How does a binder grip a helix whose exposed leucine, methionine and alanine side chains lie among threonines and arginines? It has to cover the greasy surface while leaving the polar groups, and those of a neighbouring loop, with water or another partner. That is the problem posed by this site on molybdenum cofactor guanylyltransferase from Rhodospirillum rubrum. Every structure and binding outcome here comes from computation, and none has been measured in the laboratory.

Here is the target: MPARTDIACGLLAGGEGKRLGGVSKALVPIAGQPMAAWALDSVRRSVDVVALSVHAPDPALAVLGLPQVGDGPGPRLGPLAAVAALLDWAETRGAKRLLTLPVDTPFPPADLAERLTRALDQAAATADPRDPPVAVASFAGRRHNAVALWPVGGRVAAIAARLCRDGGGALRALLEEAGSIAVAFDDLGPEDPFLNVNTPEDLAQIRGLATTRLARRMARTHP

And here is our starting nanobody: QVQLQESGGGLVQAGGSLRLSCAASGIISGFNAMAWYRQTPGKQRERIAIIINEGDTEYVDSVKGRFTISRDDAKNTMYLQMNSLIPEDTAVYYCNLGIWINLRLQEFWGRGTQVTVSS

Computed backbone of the complex, before any changes:
């Protein structure tokens, strides 16, 4: 049985600040593997299907083996256009929810999807079930608006489409109009797991997380 | 195909030292870890030390401060320096290599080498 989550995931590879040293961050290596491959590995067992969100199809990204979802032929409209396109894509896939994650956040918590889902399920118990909010990851009071679980096929998609027609913009506008809840991950330790990888120094620090994942995959005992 | 061969085991008195070696043949590329496991009769094989390429290490508490794992990537060889040995260290010691290929872990095992610590 493939994962029975009804969650589709969009890895955000396009948009402003998605380059490092003139190269797409999706392809920048961490321990010899593309950054986007680490992001994919972090979420793929928690979702039914994954796509890359790009402004336009990029042949260089084909090495990742993921479908690419473009956000439109016009000018770049920012992350709002990416989410709008991903919501449409997720609906055609029959998903009930869309998880978004930037490629430059390659090591989110292992229980990201589970905790965001639990928050939405709890909110549905006390709100209008036809108008569910968006769940957004946070750490130490900082919201990471691009790390979120979105309802598919309803009011959120309509708001996103309208805001795109009005010129696009930041995810904050969509989240404010649709309604959102912040889900804190502060219990996982002192460091924010959602900080973006922006510099060569960030790459050096994040390599330790790749190390930890490899060690965790090698079993401590063997029958 | 990667093959691993342990050496350096044997009989030693309590308080003594041994150095185990694990030589790898074949091509090792990419992100990888090498580890030492040990097994006593009737028990599961237990990982006691691990070393990642570029030097990060981890040990179980029972060997911390007494055992040191290291690697020489030019020779494709991993070592376990075992000091202050006690009879409870008596076991078959296995070398393990984990390679991350295409986002999948692939593991290779040596045949094992016996270490016996007499009191």
């Amino acid at each position: 049985m493939p994962a029975r989550t009804d969650i589709a995931c969009g890895l955000l590879a396009g948009g402003e600040g998605k380059r490092l040293g003139g190269v797409s961050k999706a392809l920048v290596p961490i321990a010899g593997q593309p950054m986007a491959a680490w992001a994919l590995d972090s979420v793929r067992r928690s979702v039914d299907v994954v796509a890359l969100s790009v402004h336009a199809p990029d042949p260089a990204l084909a090495v990742l083996g993921l479908p690419q979802v473009g956000d439109g032929p016009g000018p770049r409209l920012g992350p709002l256009a990416a989410v709008a396109a991903l919501l449409d894509w997720a609906e055609t896939r029959g998903a009930k929810r869309l998880l978004t994650l930037p490629v430059d956040t390659p090591f989110p918590p292992a229980d990201l999807a589970e905790r965001l889902t639990r928050a939405l399920d709890q909110a549905a118990a006390t709100a209008d079930p036809r108008d569910p909010p968006v769940a957004v990851a946070s750490f130490a009071g900082r919201r990471h608006n691009a790390v979120a679980l979105w309802p598919v096929g309803g009011r959120v998609a309509a708001i996103a489409a309208r805001l795109c027609r009005d010129g696009g913009g930041a995810l904050r506008a969509l989240l404010e109009e649709a309604g959102s809840i912040a889900v804190a991950f502060d219990d996982l330790g002192p460091e924010d797991p959602f900080l973006n990888v922006n510099t060569p120094e960030d790459l050096a620090q994040i390599r330790g997380l790749a190390t930890t994942r490899l060690a965790r995959r090698m079993a401590r005992t063997h029958p | 195909q990667v093959q691993l061969q342990e050496s350096g085991g044997g009989l030693v008195q309590a308080g003594g030292s041994l150095r185990l070696s694990c030589a790898a043949s074949g091509i090792i590329s990419g992100f990888n870890a090498m580890a030492w496991y040990r097994q006593t009769p009737g028990k599961q094989r237990e990982r006691i030390a691990i070393i990642i390429n570029e030097g990060d290490t981890e040990y179980v508490d029972s060997v911390k401060g007494r055992f040191t794992i290291s690697r020489d990537d030019a020779k494709n060889t991993m070592y376990l320096q075992m000091n202050s040995l006690i009879p409870e260290d008596t076991a078959v010691y296995y070398c393990n290599l984990g390679i991350w290929i295409n986002l999948r872990l692939q593991e290779f095992w040596g045949r094992g080498t016996q270490v016996t610590v007499s009191s």

We number each chain sequentially, without an antibody numbering scheme. The nanobody lays its CDR loops and part of its framework against the target's C-terminal helix and tail. Each mutant is made from the running best and compared with it.

We begin with A33I, in CDR1. The binder's Ala33 rests against Leu214 and Met218 on the target helix. On the matter of this edit, predicted binding suffers. The mutant has no reliable placement on the target, perhaps because a branched side chain needs more room than the methyl group leaves.

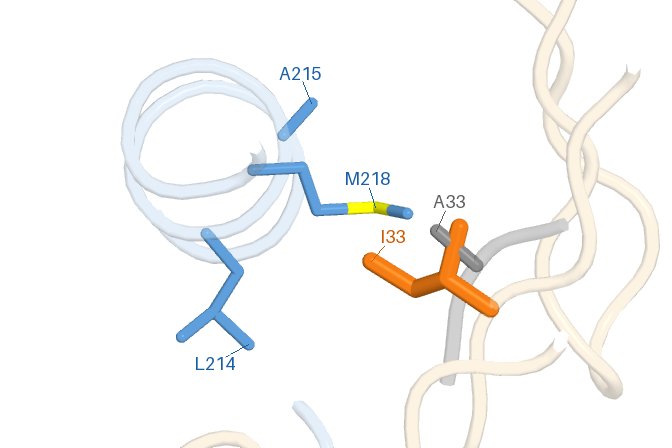
A33I beside target Leu214, Ala215 and Met218, with the old side chain gray, the new one orange and target residues blue. Only one of the repeated predictions is pictured each time, with dashes for its possible hydrogen bonds; a bond that most other predictions lack is treated as absent in the text.

A33V puts a smaller branched residue in place of the same alanine, facing target Leu214 and Met218. Judged against the running best, its modelled hold is looser. Again the pose is uncertain. Valine and isoleucine both branch right beside the backbone, which may be the difficulty.

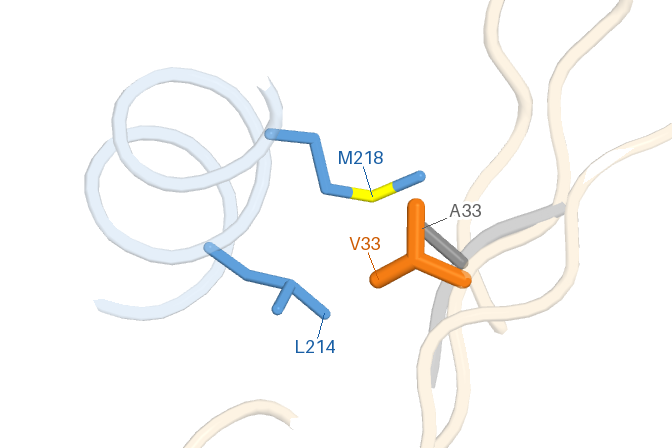
A33V, laid onto the earlier pose, with target Leu214 and Met218.

Now take D56S with L105P. The binder's Asp56, in CDR2, hydrogen-bonds to target Thr211, while Leu105, in CDR3, leans on target Arg217. In this mutant, predicted recognition is poorer, and no convincing complex emerges. Serine has less reach and proline constrains the backbone, so either could be responsible.

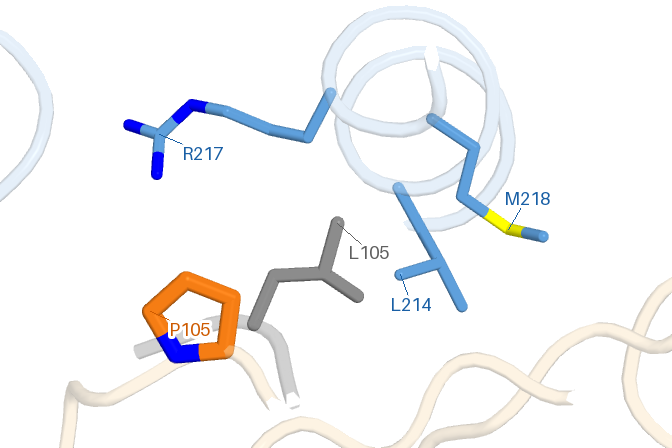
L105P, laid onto the earlier pose, with target Leu214, Arg217 and Met218.

L105R changes only that leucine lying against target Arg217. Computed binding suffers, with no dependable pose to inspect. A plausible reason is that a nonpolar contact gives way to one positive charge facing another.

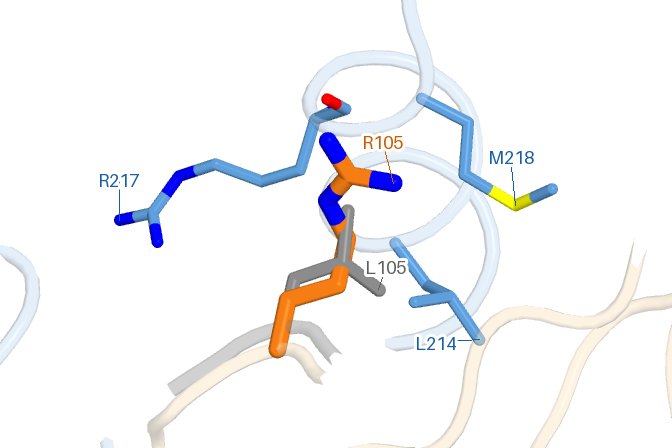
L105R, laid onto the earlier pose, with target Leu214, Arg217 and Met218.

Next, D56S comes with N96Y. The binder's Asp56 bonds to target Thr211, and Asn96, at the base of CDR3, just grazes target Met218. Against the running best, the predicted hold is looser, and the binding arrangement is unresolved. Tyrosine may crowd the methionine, but serine has now appeared in both losing pairs, so we cannot assign blame.

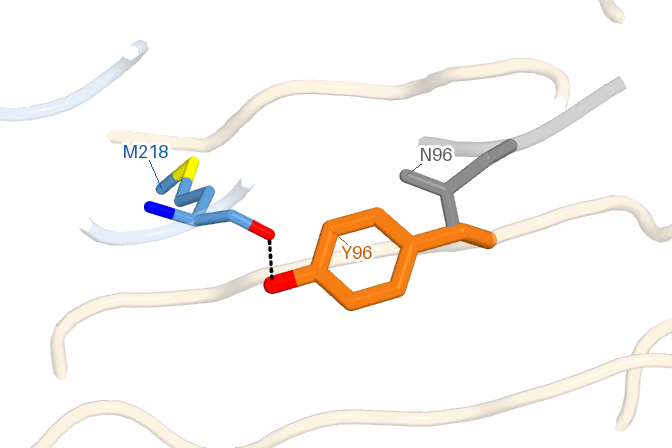
N96Y beside target Met218.

N53D adds a negative charge to CDR2, where the binder's Asn53 has no lasting contact with the target. Predicted recognition is better, and we carry the edit forward. The aspartate has no lasting contact either, although the binder's Ile52 now reaches target Leu214. Attraction to the nearby target Arg207 might help, but the contacts do not settle it.

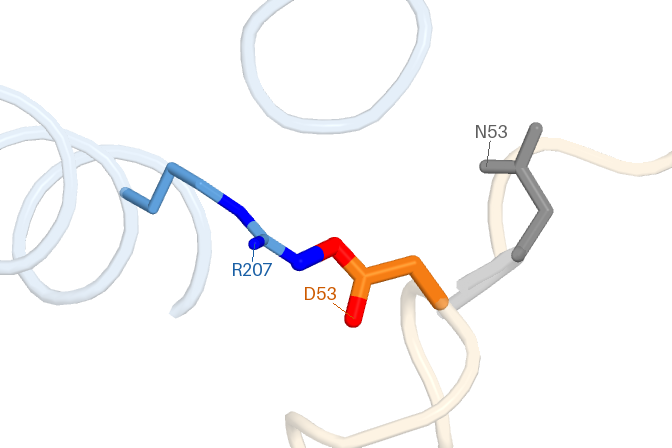
N53D near target Arg207, with the old binder laid onto the new pose.

Staying in CDR2, we combine I52A and D56N. At this point the binder's Ile52 touches target Ala31, Thr211 and Leu214, and Asp56 forms a salt bridge with target Arg207. On the matter of this pair, predicted binding improves, so both edits stay.

Ala52 keeps only Thr211, and Asn56 lies against Arg207 and Thr211. Elsewhere, the binder's Ile50 reaches Leu214, Glu54 hydrogen-bonds to the backbone of target Ala31, and Glu58 to target Thr212. Trimming the loop may let its neighbours settle closer, repaying the lost salt bridge, though neither edit is tested alone.

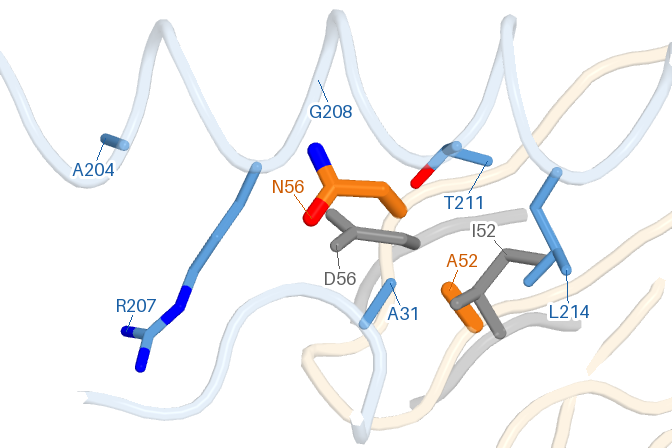
D56N and I52A among target Ala31, Ala204, Arg207, Gly208, Thr211 and Leu214.

E107Q removes a charge from CDR3, where the binder's Glu107 sits against target Met218. Judged against the running best, the modelled hold is firmer, and we keep the glutamine. It only brushes Met218 and Thr221, but the pose shifts. The binder's Phe31 gains target Leu27, Pro29 and Gln33, while its Arg45 leaves target His222, Ala52 leaves Thr211, and Trp100 loses a hydrogen bond to Ala31. A neutral amide is probably easier to accommodate beside methionine, although the shift complicates that reading.

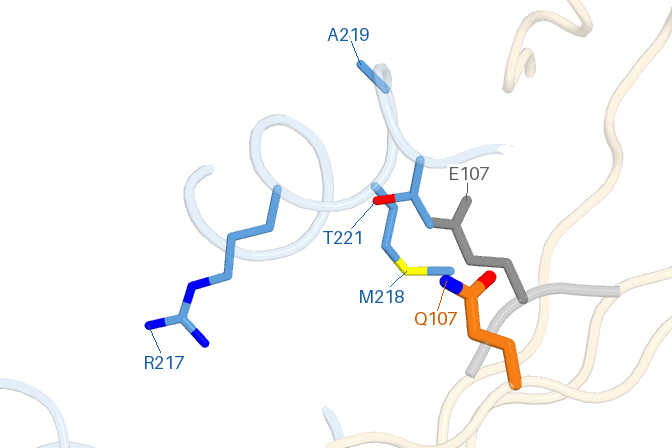
E107Q with target Arg217, Met218, Ala219 and Thr221.

Consider W100F. The binder's Trp100, in CDR3, now spreads across target Gln33, Pro34, Ala37, Val63 and Leu64. In this mutant, predicted recognition is far poorer, and no trustworthy pose remains. In this setting, the smaller ring probably cannot span the patch that tryptophan covers.

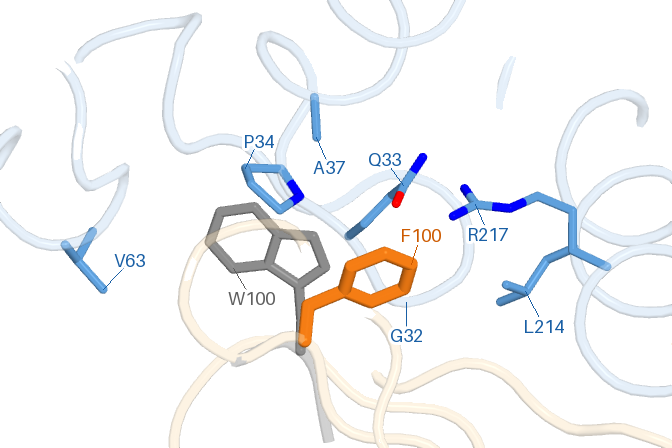
W100F with target Gly32, Gln33, Pro34, Ala37, Val63, Leu214 and Arg217.

Now we pair E58H with L103M. The binder's Glu58 hydrogen-bonds to target Thr212 and touches Ala215, while Leu103, in CDR3, contacts target Leu40 and Arg44. Computed binding suffers greatly. His58 still touches Thr212 and Ala215 but lacks the hydrogen bond, Met103 moves to target Leu64 and Gly65, and the binder's Asn56 loses Thr211. Either the missing bond or the displaced CDR3 contact could account for it.

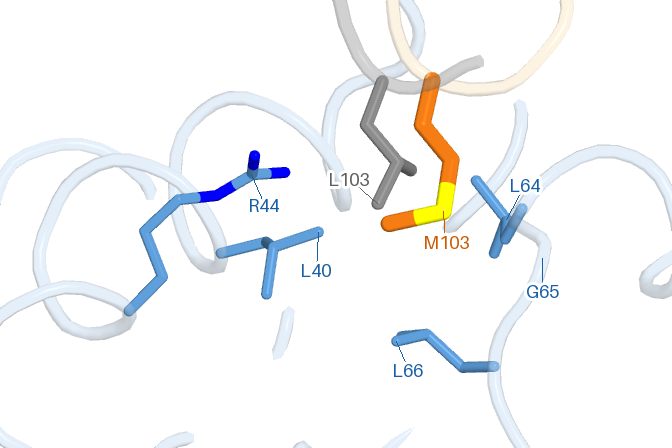
L103M with target Leu40, Arg44, Leu64, Gly65 and Leu66.

N56Q and N96S lengthen one polar side chain and shorten another. The binder's Asn56 lies against target Arg207 and Thr211, and Asn96 skims target Met218. Against the running best, the predicted hold is looser. Both replacements keep those contacts. The binder's Ala52 regains Thr211 and Trp100 picks up target Ala31 and Gly32, but Phe31 loses Leu27, Pro29 and Gln33. That exchange may be unfavourable, though contacts at the edited positions explain little.

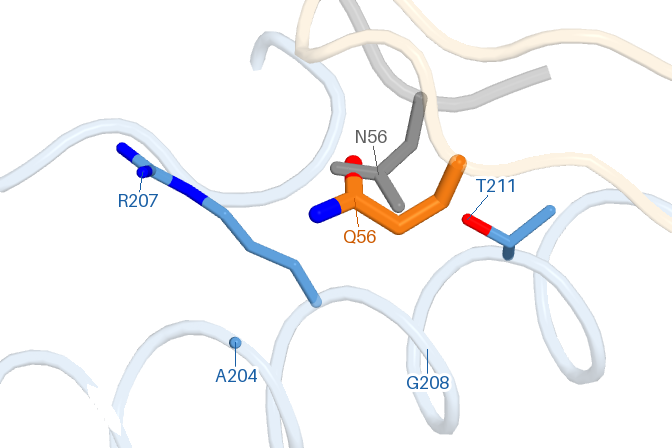
N56Q with target Ala204, Arg207, Gly208 and Thr211.

Here we make A33P, E54A, W100F and L103G together. The binder's Ala33 lightly touches target Gly32 and Leu214, and Glu54 bonds to the Ala31 backbone and contacts Arg207. Its Trp100 covers the patch around target Pro34, and Leu103 meets Leu40 and Arg44. In this mutant, predicted recognition is better, and all four edits go forward.

The pose shifts. Pro33 sits on Leu214, Ala54 and Gly103 make only glancing contacts, and Phe100 settles among target Gly32, Gln33, Trp38 and Leu214. The binder's Phe31 gives up some packing but gains a backbone hydrogen bond with Gly32, while its Tyr37 and Arg45 reach target Thr221. Notice that W100F alone was very costly. Its companions may reshape the loops so that the smaller ring finds a different seat, but no single edit can take the credit.

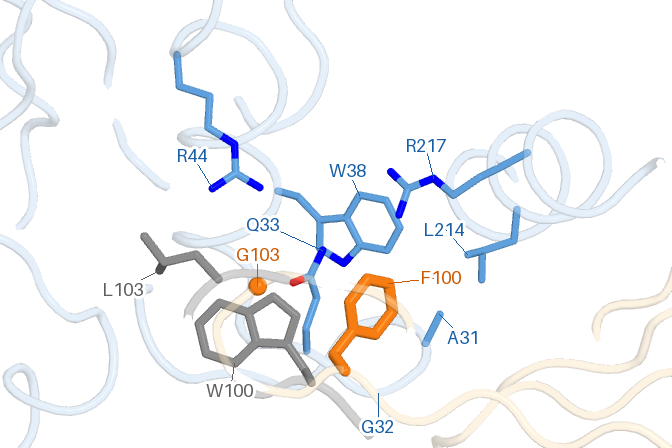
W100F and L103G with target Ala31, Gly32, Gln33, Trp38, Arg44, Leu214 and Arg217.

Next come I50L, A54Q, N56T and F100H. The binder's Ile50 covers target Leu214, Ala215 and Met218, Ala54 grazes Arg207, Asn56 touches Thr211, and Phe100 occupies its seat by Trp38. On the matter of these edits, predicted binding suffers badly, and the complex is ill-defined. Polar histidine may suit that largely nonpolar seat poorly, but the other edits could matter as much.

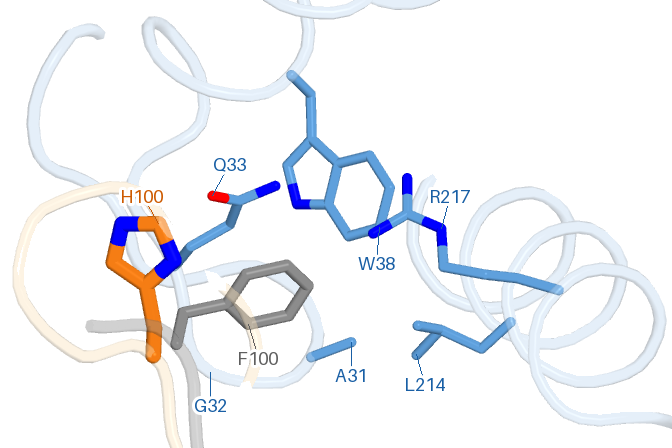
F100H, laid onto the earlier pose, with target Ala31, Gly32, Gln33, Trp38, Leu214 and Arg217.

A52D, D53N, A54L and N56Y rework CDR2. The binder's Ala52 and Asn56 touch target Thr211, and Ala54 grazes Arg207. Its Asp53 by now has a salt bridge to Arg207 and a hydrogen bond to the target's Ala31 backbone. Judged against the running best, the modelled hold is far looser, with no credible docking. Losing the salt bridge, pressing a charge against threonine and adding bulk are all possible causes.

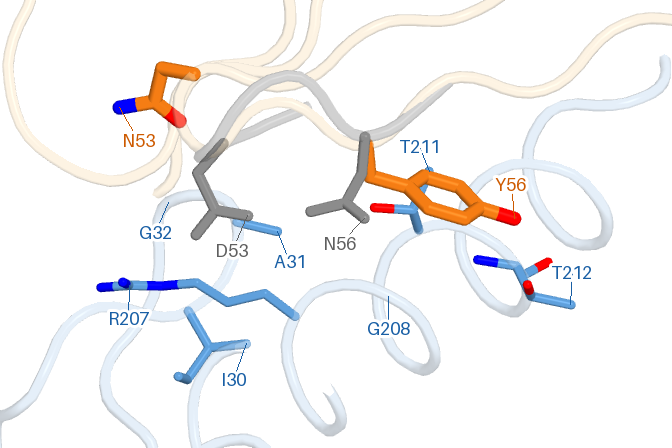
N56Y and D53N, laid onto the earlier pose, with target Ile30, Ala31, Gly32, Arg207, Gly208, Thr211 and Thr212.

Take I50Y with L105M. The binder's Ile50 lies across target Leu214, Ala215 and Met218, and Leu105 now rests on Met218. In this mutant, predicted recognition is far poorer, and the pose cannot be trusted. Tyrosine may fit this stretch of helix badly, although methionine could contribute too.

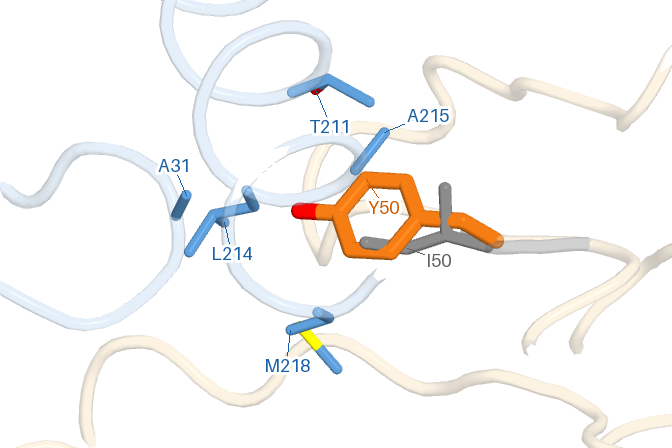
I50Y, laid onto the earlier pose, with target Ala31, Thr211, Leu214, Ala215 and Met218.

The overall best therefore carries A33P, I52A, N53D, E54A, D56N, W100F, L103G and E107Q. It is predicted to bind far better than the start, with a confidently modelled interface.

Its sequence is: QVQLQESGGGLVQAGGSLRLSCAASGIISGFNPMAWYRQTPGKQRERIAIIADAGNTEYVDSVKGRFTISRDDAKNTMYLQMNSLIPEDTAVYYCNLGIFINGRLQQFWGRGTQVTVSS

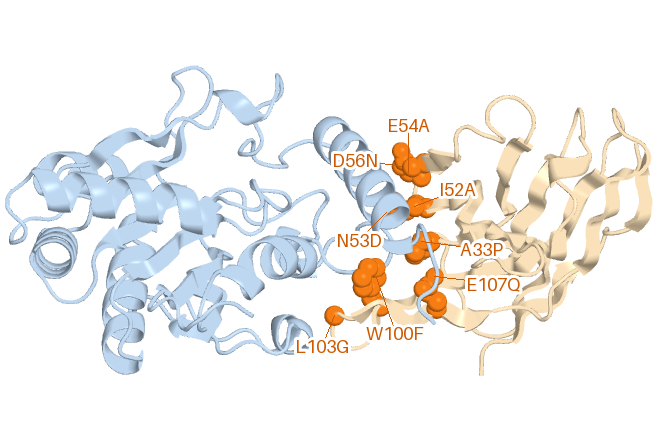
The final complex, with the target pale blue, the binder pale orange and side chains that differ from the start as orange spheres.

So what does this target want? The predictions favor nonpolar cover for its Leu214, Ala215 and Met218, supplied by the binder's Pro33, Ile50 and Leu105, with aromatic Phe31 against target Pro29 and Phe100 against Trp38. In CDR2 they favor small residues at 52 and 54, an aspartate at 53 facing Arg207, asparagine at 56 against Thr211, and Glu58 bonding to Thr212. Many of these preferences rest on grouped edits. Framework Tyr37, Arg45, Arg47 and Trp109 hold the helix end and tail, though they were never varied.

The predictions also favor neutral glutamine over glutamate at binder position 107. They argue against valine or isoleucine at 33, arginine at 105 and, less certainly, replacing Ile50 or loading CDR2 with bulk. At 100, they favor the smaller ring only alongside its companion edits, so avoid judging that side chain apart from the loops around it.